Engineer: The target is a HEAT repeat domain-containing protein from Candidatus Micrarchaeota.

Target sequence: MARYKPKSYATTPCQPGSEFIFKMPDGREVGKARSVADFVRIVKIAPLSSALYHANGEHFSPWLEMMGEKELAEKVRGMRGNDESVRKRIVQAL

Starting nanobody: QVQLQESGGGLVQPGGSLRLSCSASGSDFTPDLMGWYRQALGKQRELVANIASGRDPFYIDSVKGRFTISRDNAKNMVYLQMNSLKPEDTAVYFCNAFDPYSGKGFSFYTYWGQGTQVTVSS

Structure prediction before any mutation:
Amino acid sequence: MARYKPKSYATTPCQPGSEFIFKMPDGREVGKARSVADFVRIVKIAPLSSALYHANGEHFSPWLEMMGEKELAEKVRGMRGNDESVRKRIVQAL
Amino acid sequence: QVQLQESGGGLVQPGGSLRLSCSASGSDFTPDLMGWYRQALGKQRELVANIASGRDPFYIDSVKGRFTISRDNAKNMVYLQMNSLKPEDTAVYFCNAFDPYSGKGFSFYTYWGQGTQVTVSS
């Protein structure tokens, strides 16, 4: 059986001021996630340099843990690199 | 609040070596992740290497075997030994630290140094 079932992610917004801010390495904001569902959607489409910046800085795991997503946080911990393969691995793990 | 200060940049010939140092001050914490980024003229800032407590160092492919990152947690120092330098290593090198658990509820405190210029030129 090869039927794919879509994952669903929490849409509950975080407290104001606790959003995940996707940034370029120079600090410019390129996206804002208020929920885990927002986070998953944005990480798929953010500029590569932003995704790499956050992945290599290990920024995703602590935020996901704060949002109550301990398993997701552990799955993405330590995913670092220099090209799209890092983003692909993160998306697959989510 | 943490302040990072780099030193050790300079001008070297191809094949030469430099050692960069970064000190963290203004705090009693030891950041989990410290590392080095670089920015060449006209390019975006890119990771070079980082090191977290209890994990192996990470390096981008273009510096593996030539660069070595190390840290001294007792002194809150991180170092980058750069050997076999090439013209394409020319960039401003920035120290970076990340500590999401700095005691004020959750926040993404990332810290950057001012940068130190490395120029590899014949």

Analyst: All structures and binding effects here are predicted from modelled interfaces, not measured.

Engineer: Would mutating the binder's Asn50 to Met and Phe106 to Trp make it bind any differently?

Analyst: Yes, it is predicted to bind far more weakly. Asn50 hydrogen-bonds to the target's Asn56 backbone and Arg80, while Phe106 rests against target Pro62, Trp63 and Met66. The variant has no reliable placement. Met lacks Asn's polar amide and Trp adds bulk, so either could be responsible.

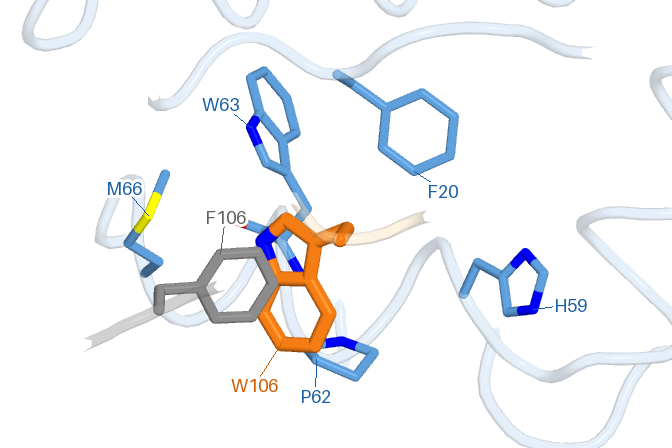
Binder Phe106 to Trp, with the old side chain gray, the new one orange, and target residues including Pro62, Trp63 and Met66 blue. Throughout, dashed lines are the polar contacts of just the one model drawn; some don't hold up in repeat predictions, and the text doesn't count them.

Engineer: After Phe58 to Glu alone, how well does the starting nanobody bind?

Analyst: Much less well, by prediction. In the binder's CDR2 loop, Phe58 lies against target Arg80 and Gly81. Glu might seem a natural partner for arginine, but no convincing complex forms, suggesting that nonpolar packing matters more here than opposite charge.

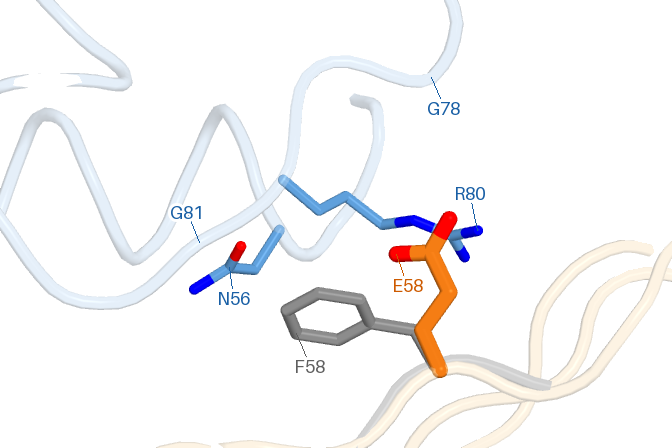
Binder Phe58 to Glu beside target Asn56, Arg80 and Gly81.

Engineer: What happens with Asn50 to His, Phe58 to Glu, Tyr101 to Phe and Phe106 to Tyr?

Analyst: Predicted binding drops steeply, and the pose is uncertain. Binder Tyr101 only grazes target Pro62 and Glu65, whereas the other three positions make firm contacts. Glu58 is damaging by itself and may be explanation enough.

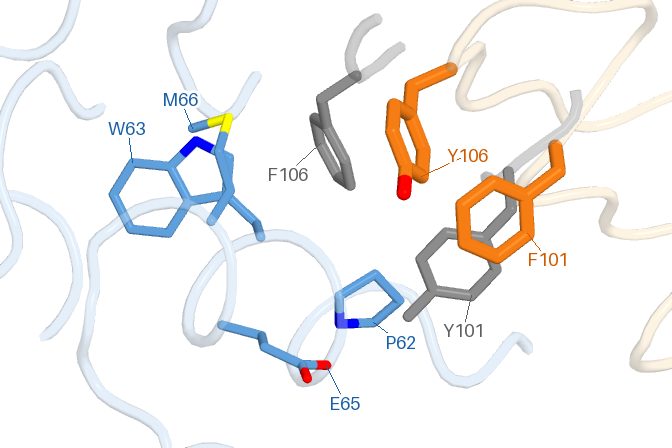
Binder Phe106 to Tyr and Tyr101 to Phe near target Pro62, Trp63, Glu65 and Met66.

Engineer: Would Pro100 to Leu, Tyr101 to Phe, Phe106 to Asp and Thr110 to Leu, all in CDR3, make a difference?

Analyst: Yes, expected binding is far weaker, with no dependable pose. Originally Pro100 meets target Pro62, and Thr110 meets target His59. Putting charged Asp against Phe106's hydrophobic patch is a plausible cost, as is losing proline's stiffness.

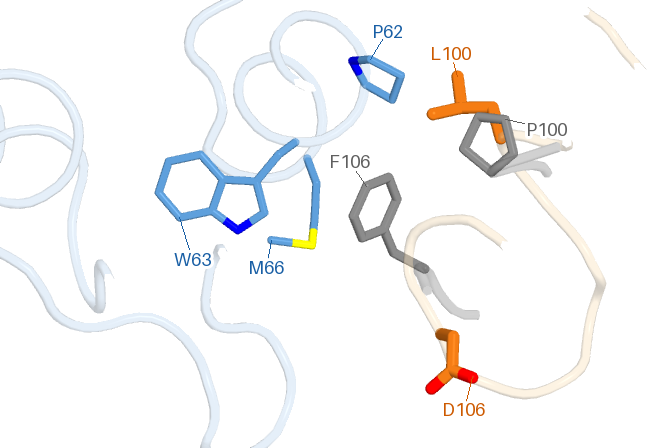
Binder Phe106 to Asp and Pro100 to Leu by target Pro62, Trp63 and Met66.

Engineer: How well does it bind after just Phe98 to Tyr?

Analyst: About as well as before, in the prediction. Phe98, in CDR3, touches target His59 and Pro62, while Tyr keeps only His59. The added hydroxyl brings no evident benefit, so the starting sequence remains the working design.

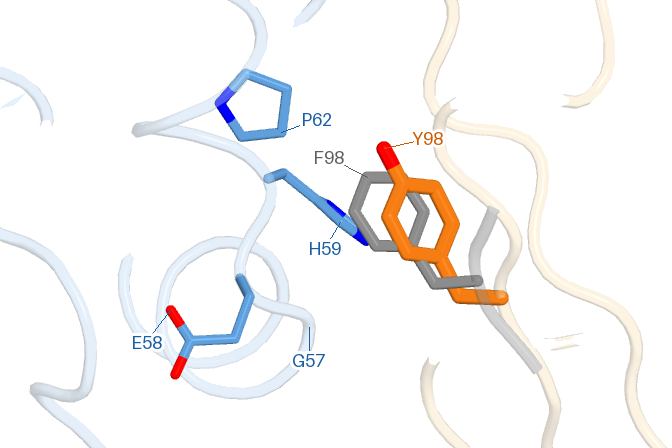
Binder Phe98 to Tyr next to target His59 and Pro62.

Engineer: What happens to binding with Leu33 to Val and Phe108 to Tyr?

Analyst: It is predicted to go up, and both mutations enter the working design. In CDR3, Phe108 contacts target Phe20 and Trp63. Tyr keeps Phe20 and both packs against and hydrogen-bonds to target His54 and His59. In CDR1, position 33 trades target Gly57 for Glu58, and elsewhere binder Phe58 gains target Asn56. A ring with a polar tip seems suited to the histidines, though Val may share the credit.

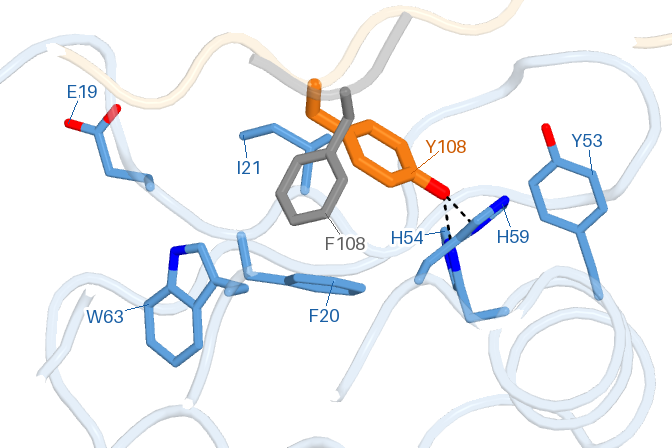
Binder Phe108 to Tyr among target Phe20, His54, His59 and Trp63.

Engineer: Would Phe58 to Thr and Phe106 to Leu change how this working design binds?

Analyst: Yes, modelled binding is much weaker, and the nanobody cannot be placed with confidence. Phe58 covers target Asn56, Arg80 and Gly81, and Phe106 covers the patch around target Trp63. Shrinking both probably sacrifices too much packing.

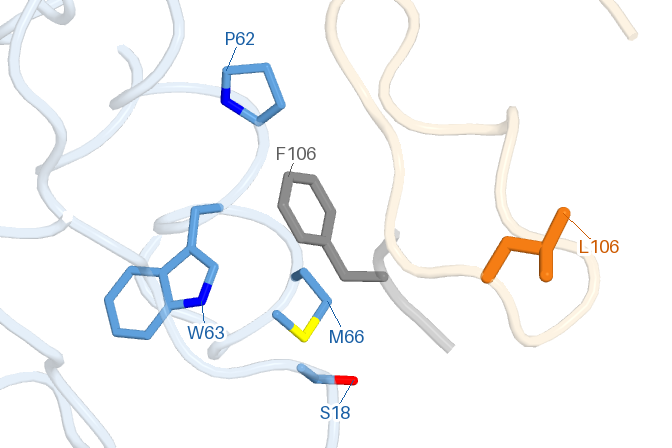
Binder Phe106 to Leu facing target Pro62, Trp63 and Met66.

Engineer: After Arg55 to Lys and Phe106 to Tyr, how well does it bind?

Analyst: Predicted binding is about the same, so neither is kept. Tyr106 preserves the contacts with target Pro62, Trp63 and Met66. In CDR2, Arg55 forms a salt bridge with target Glu58 but sits near the like-charged target Arg77, while Lys has no lasting contact. Losing an attraction and a repulsion may balance out. Binder Phe58 also leaves target Asn56.

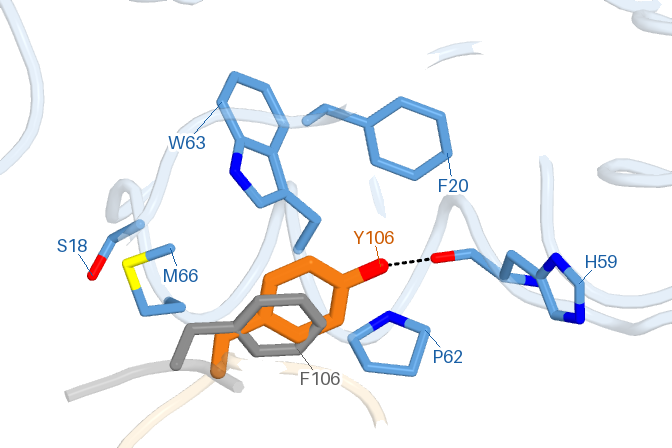
Binder Phe106 to Tyr alongside target Pro62, Trp63 and Met66.

Engineer: What happens in the variant with Asn50 to Met, Phe98 to Tyr, Lys104 to Leu and Gly105 to Gln?

Analyst: Computed binding falls sharply, without a settled pose. Binder positions 104 and 105 have no stable target contact beforehand, and Tyr98 alone is neutral in the starting design. Suspicion therefore falls on losing Asn50's bond to the target's Asn56 backbone, although replacing glycine could also distort CDR3.

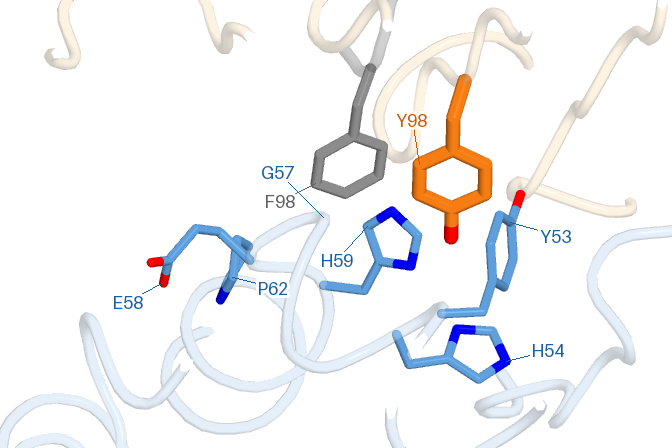
Binder Phe98 to Tyr near target Tyr53, His59 and Pro62.

Engineer: Would Asp56 to Trp, Pro57 to Ala, Phe58 to Gly and Tyr108 back to Phe alter binding?

Analyst: Yes, it is predicted to weaken greatly. Binder Asp56 makes a backbone hydrogen bond with target Arg80, which Pro57 brushes and Phe58 leans on. The mutations rebuild that stretch and remove Tyr108's hydroxyl from beside the target histidines. No trustworthy pose emerges, and the separate costs are unclear.

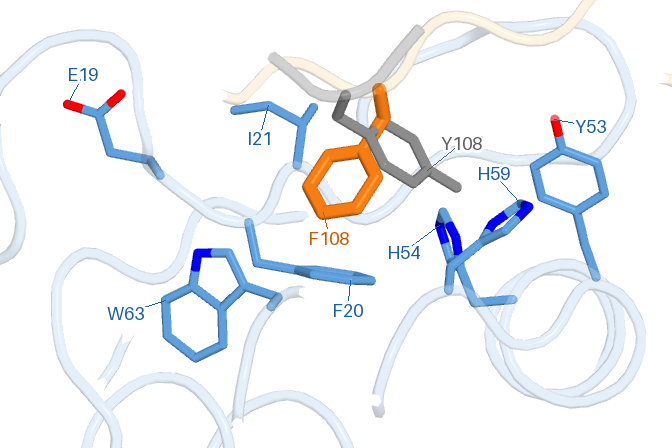
Binder Tyr108 to Phe amid target Phe20, His54 and His59.

Engineer: How well does the binder do after Phe98 to Glu?

Analyst: It is predicted to bind better, and Glu98 joins the working design. Packing against target His59 and Pro62 gives way to a hydrogen bond with His59, which suggests that a carboxylate suits this histidine better than a ring does.

The pose also shifts. Binder Glu46 and Leu47 reach target Asn82, and Phe106 reaches target Phe20. Meanwhile binder Tyr37, Arg55 and Phe58 let go of target Tyr53, Glu58 and Asn56, respectively, so the gain may involve more than the new bond.

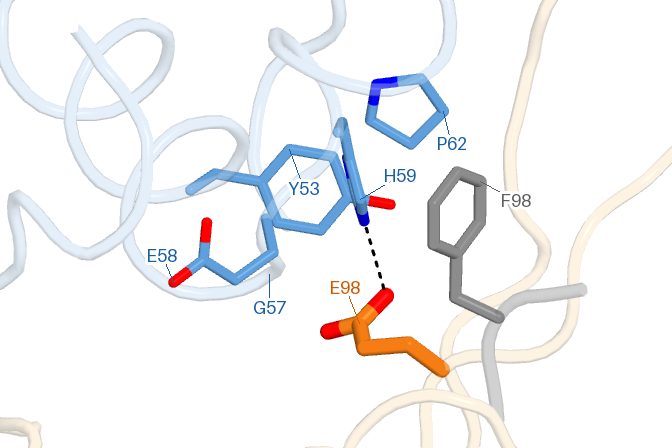
Binder Phe98 to Glu beside target Gly57, His59 and Pro62.

Engineer: What happens with Val33 to Thr, Asn50 to Lys, Glu98 to Asn and Phe106 to Tyr?

Analyst: Expected binding goes far down, and the placement is unreliable. Val33 has little contact to lose, but Asn50 bonds to target Asn56 and Arg80, and Lys would bring positive charge near that arginine. Replacing Glu98 may also weaken the link to target His59. Tyr106, tolerated earlier, is a less obvious suspect.

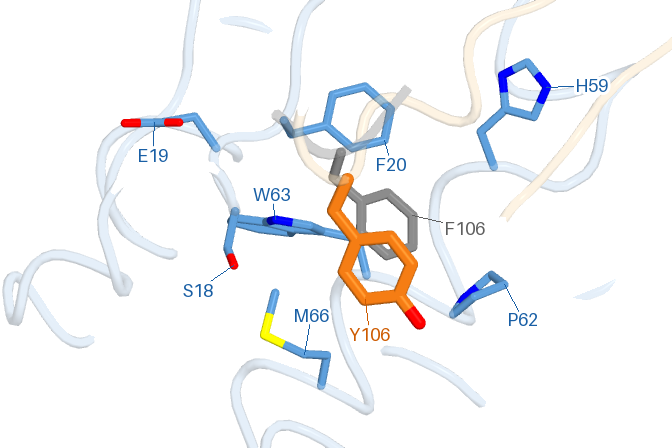
Binder Phe106 to Tyr by target Phe20, Pro62, Trp63 and Met66.

Engineer: Would Arg55 to Asn, Asp56 to Ser, Phe106 to Lys and Thr110 to Ile leave binding any different?

Analyst: Yes, far weaker in the prediction. Phe106 nestles against target Phe20, Pro62, Trp63 and Met66, with backbone bonds to Glu19 and Ile21. Lys gives all that up and touches only target Gly17. The other changes look milder: Asn55 has no steady partner, Ser56 makes a backbone bond with target Arg80, and Ile110 keeps target Tyr53. Lys106 is thus the likeliest cause.

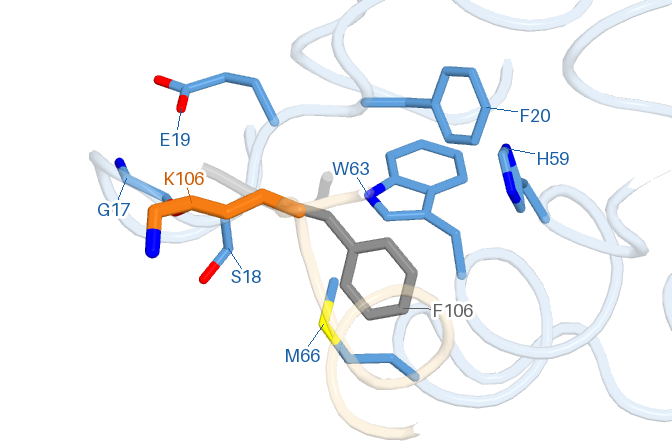
Binder Phe106 to Lys with target Gly17, Phe20, Trp63 and Met66.

Engineer: After Arg55 to Gly, Pro57 to Thr, Phe58 to Ile and Phe106 to Tyr, how well does it bind?

Analyst: Better, by prediction, and all four carry forward. Gly55 removes the positive charge near target Arg77. Thr57 skims target Arg80, and Ile58 stays nonpolar, contacting both that arginine and target Gly81. Tyr106 now lies against target Ser18 and Met66, leaving the rest of its former patch.

As the pose moves, binder Tyr37 and Arg45 meet target Pro25, and Asn50 gains a hydrogen bond to target Asn56. Binder Glu46 and Leu47 release target Asn82. No single mutation can be credited.

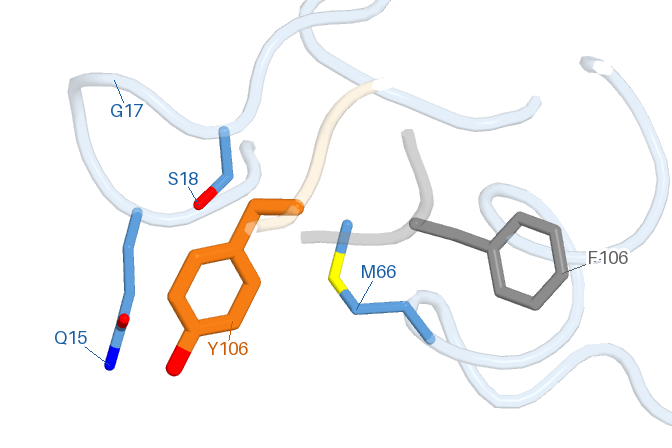
Binder Phe106 to Tyr near target Ser18 and Met66, with the old binder overlaid on the new pose.

Engineer: What do Asn50 to Lys and Ile58 to Val do to binding?

Analyst: It is predicted to fall a long way, with no well-defined complex. Asn50 hydrogen-bonds to target Asn56 and Arg80, where a longer, positive Lys probably fits poorly. Val may also thin the packing against target Arg80 and Gly81.

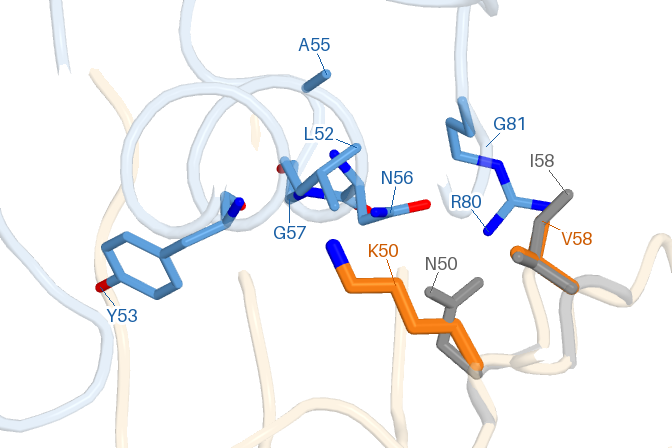
Binder Ile58 to Val and Asn50 to Lys around target Asn56, Arg80 and Gly81.

Engineer: Would Glu98 to Tyr alone bind any differently from the working design?

Analyst: Yes, much more weakly, according to the prediction, and its pose is unresolved. Glu98 fits against target Gly57 and His59 and hydrogen-bonds to the histidine. Tyr matches Phe in the starting design, but here it displaces a polar partner, and the shifted interface may have less room for a ring.

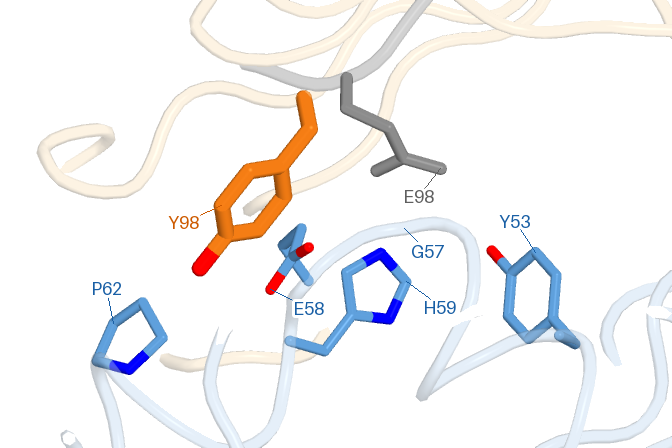
Binder Glu98 to Tyr next to target Gly57 and His59.

Engineer: How well does it bind after Val33 to His, Thr57 to Asp, Gly103 to Met and Thr110 to Tyr?

Analyst: Far less well, as modelled, with no reliable pose. The first three positions hardly reach the target, but Thr110 now hydrogen-bonds to target Tyr53 and His59. Tyr carries its hydroxyl much farther out and may break those bonds, though added bulk at 33 or 103 could also interfere.

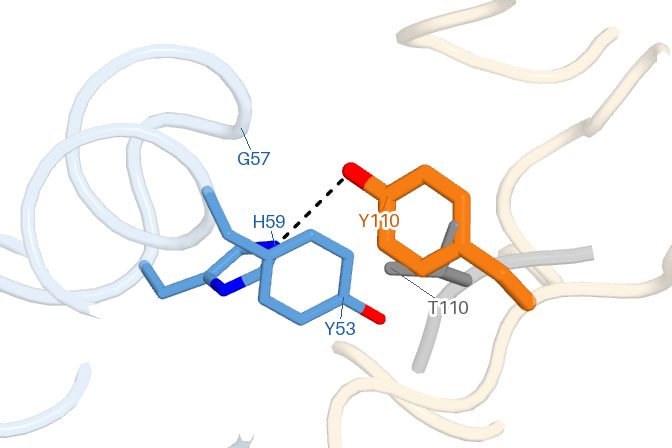
Binder Thr110 to Tyr facing target Tyr53, Gly57 and His59.

Engineer: What happens with Ala52 to Gln, Glu98 to Tyr, Tyr106 to Ser and Thr110 to His?

Analyst: Predicted binding declines sharply, leaving the placement in doubt. Ala52 only brushes target Arg80, but Glu98 and Thr110 both bond to target His59, and Ser removes the ring lying against target Ser18 and Met66. Tyr98 alone is already costly in this design, so the others' effects remain unknown.

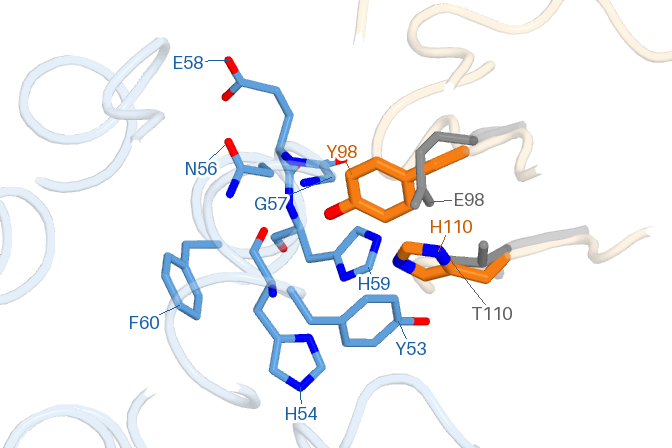
Binder Glu98 to Tyr and Thr110 to His beside target Tyr53, Gly57 and His59.

Engineer: Which design is best overall?

Analyst: The one carrying Leu33 to Val, Arg55 to Gly, Pro57 to Thr, Phe58 to Ile, Phe98 to Glu, Phe106 to Tyr and Phe108 to Tyr. It has a confidently modelled interface and is predicted to bind far better than the start.

Its sequence: QVQLQESGGGLVQPGGSLRLSCSASGSDFTPDVMGWYRQALGKQRELVANIASGGDTIYIDSVKGRFTISRDNAKNMVYLQMNSLKPEDTAVYFCNAEDPYSGKGYSYYTYWGQGTQVTVSS

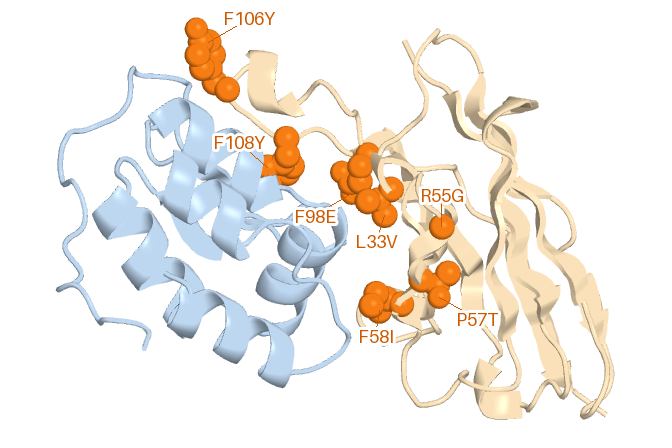
The whole final complex, with the target pale blue, the binder pale orange and side chains that differ from the start as orange spheres.

Engineer: What does this target want from a binder?

Analyst: The predictions favor polar partners around target His59: Glu at binder position 98, the only improvement isolated by a single mutation, and a small hydroxyl-bearing Thr at 110, which also bonds to target Tyr53. Nearby they favor aromatic rings, with Tyr108 against target Phe20, Lys23, His54 and His59, and Phe or Tyr at 106 against target Met66.

Around target Asn56, Arg80 and Gly81, they favor the binder's compact, hydrogen-bonding Asn50 and a nonpolar Phe or Ile at 58. Binder Asp56 supplies the salt bridge to that arginine. Further support comes from binder Tyr37 and Arg45 on target Pro25, and binder Tyr59 and Asp61 on target Asn82.

They argue against Glu at binder position 58 and against swapping Glu98 for a ring. Less certainly, because those mutations come in groups, they also disfavor replacing Asn50, putting charged or small residues at 106, and adding bulk at 110.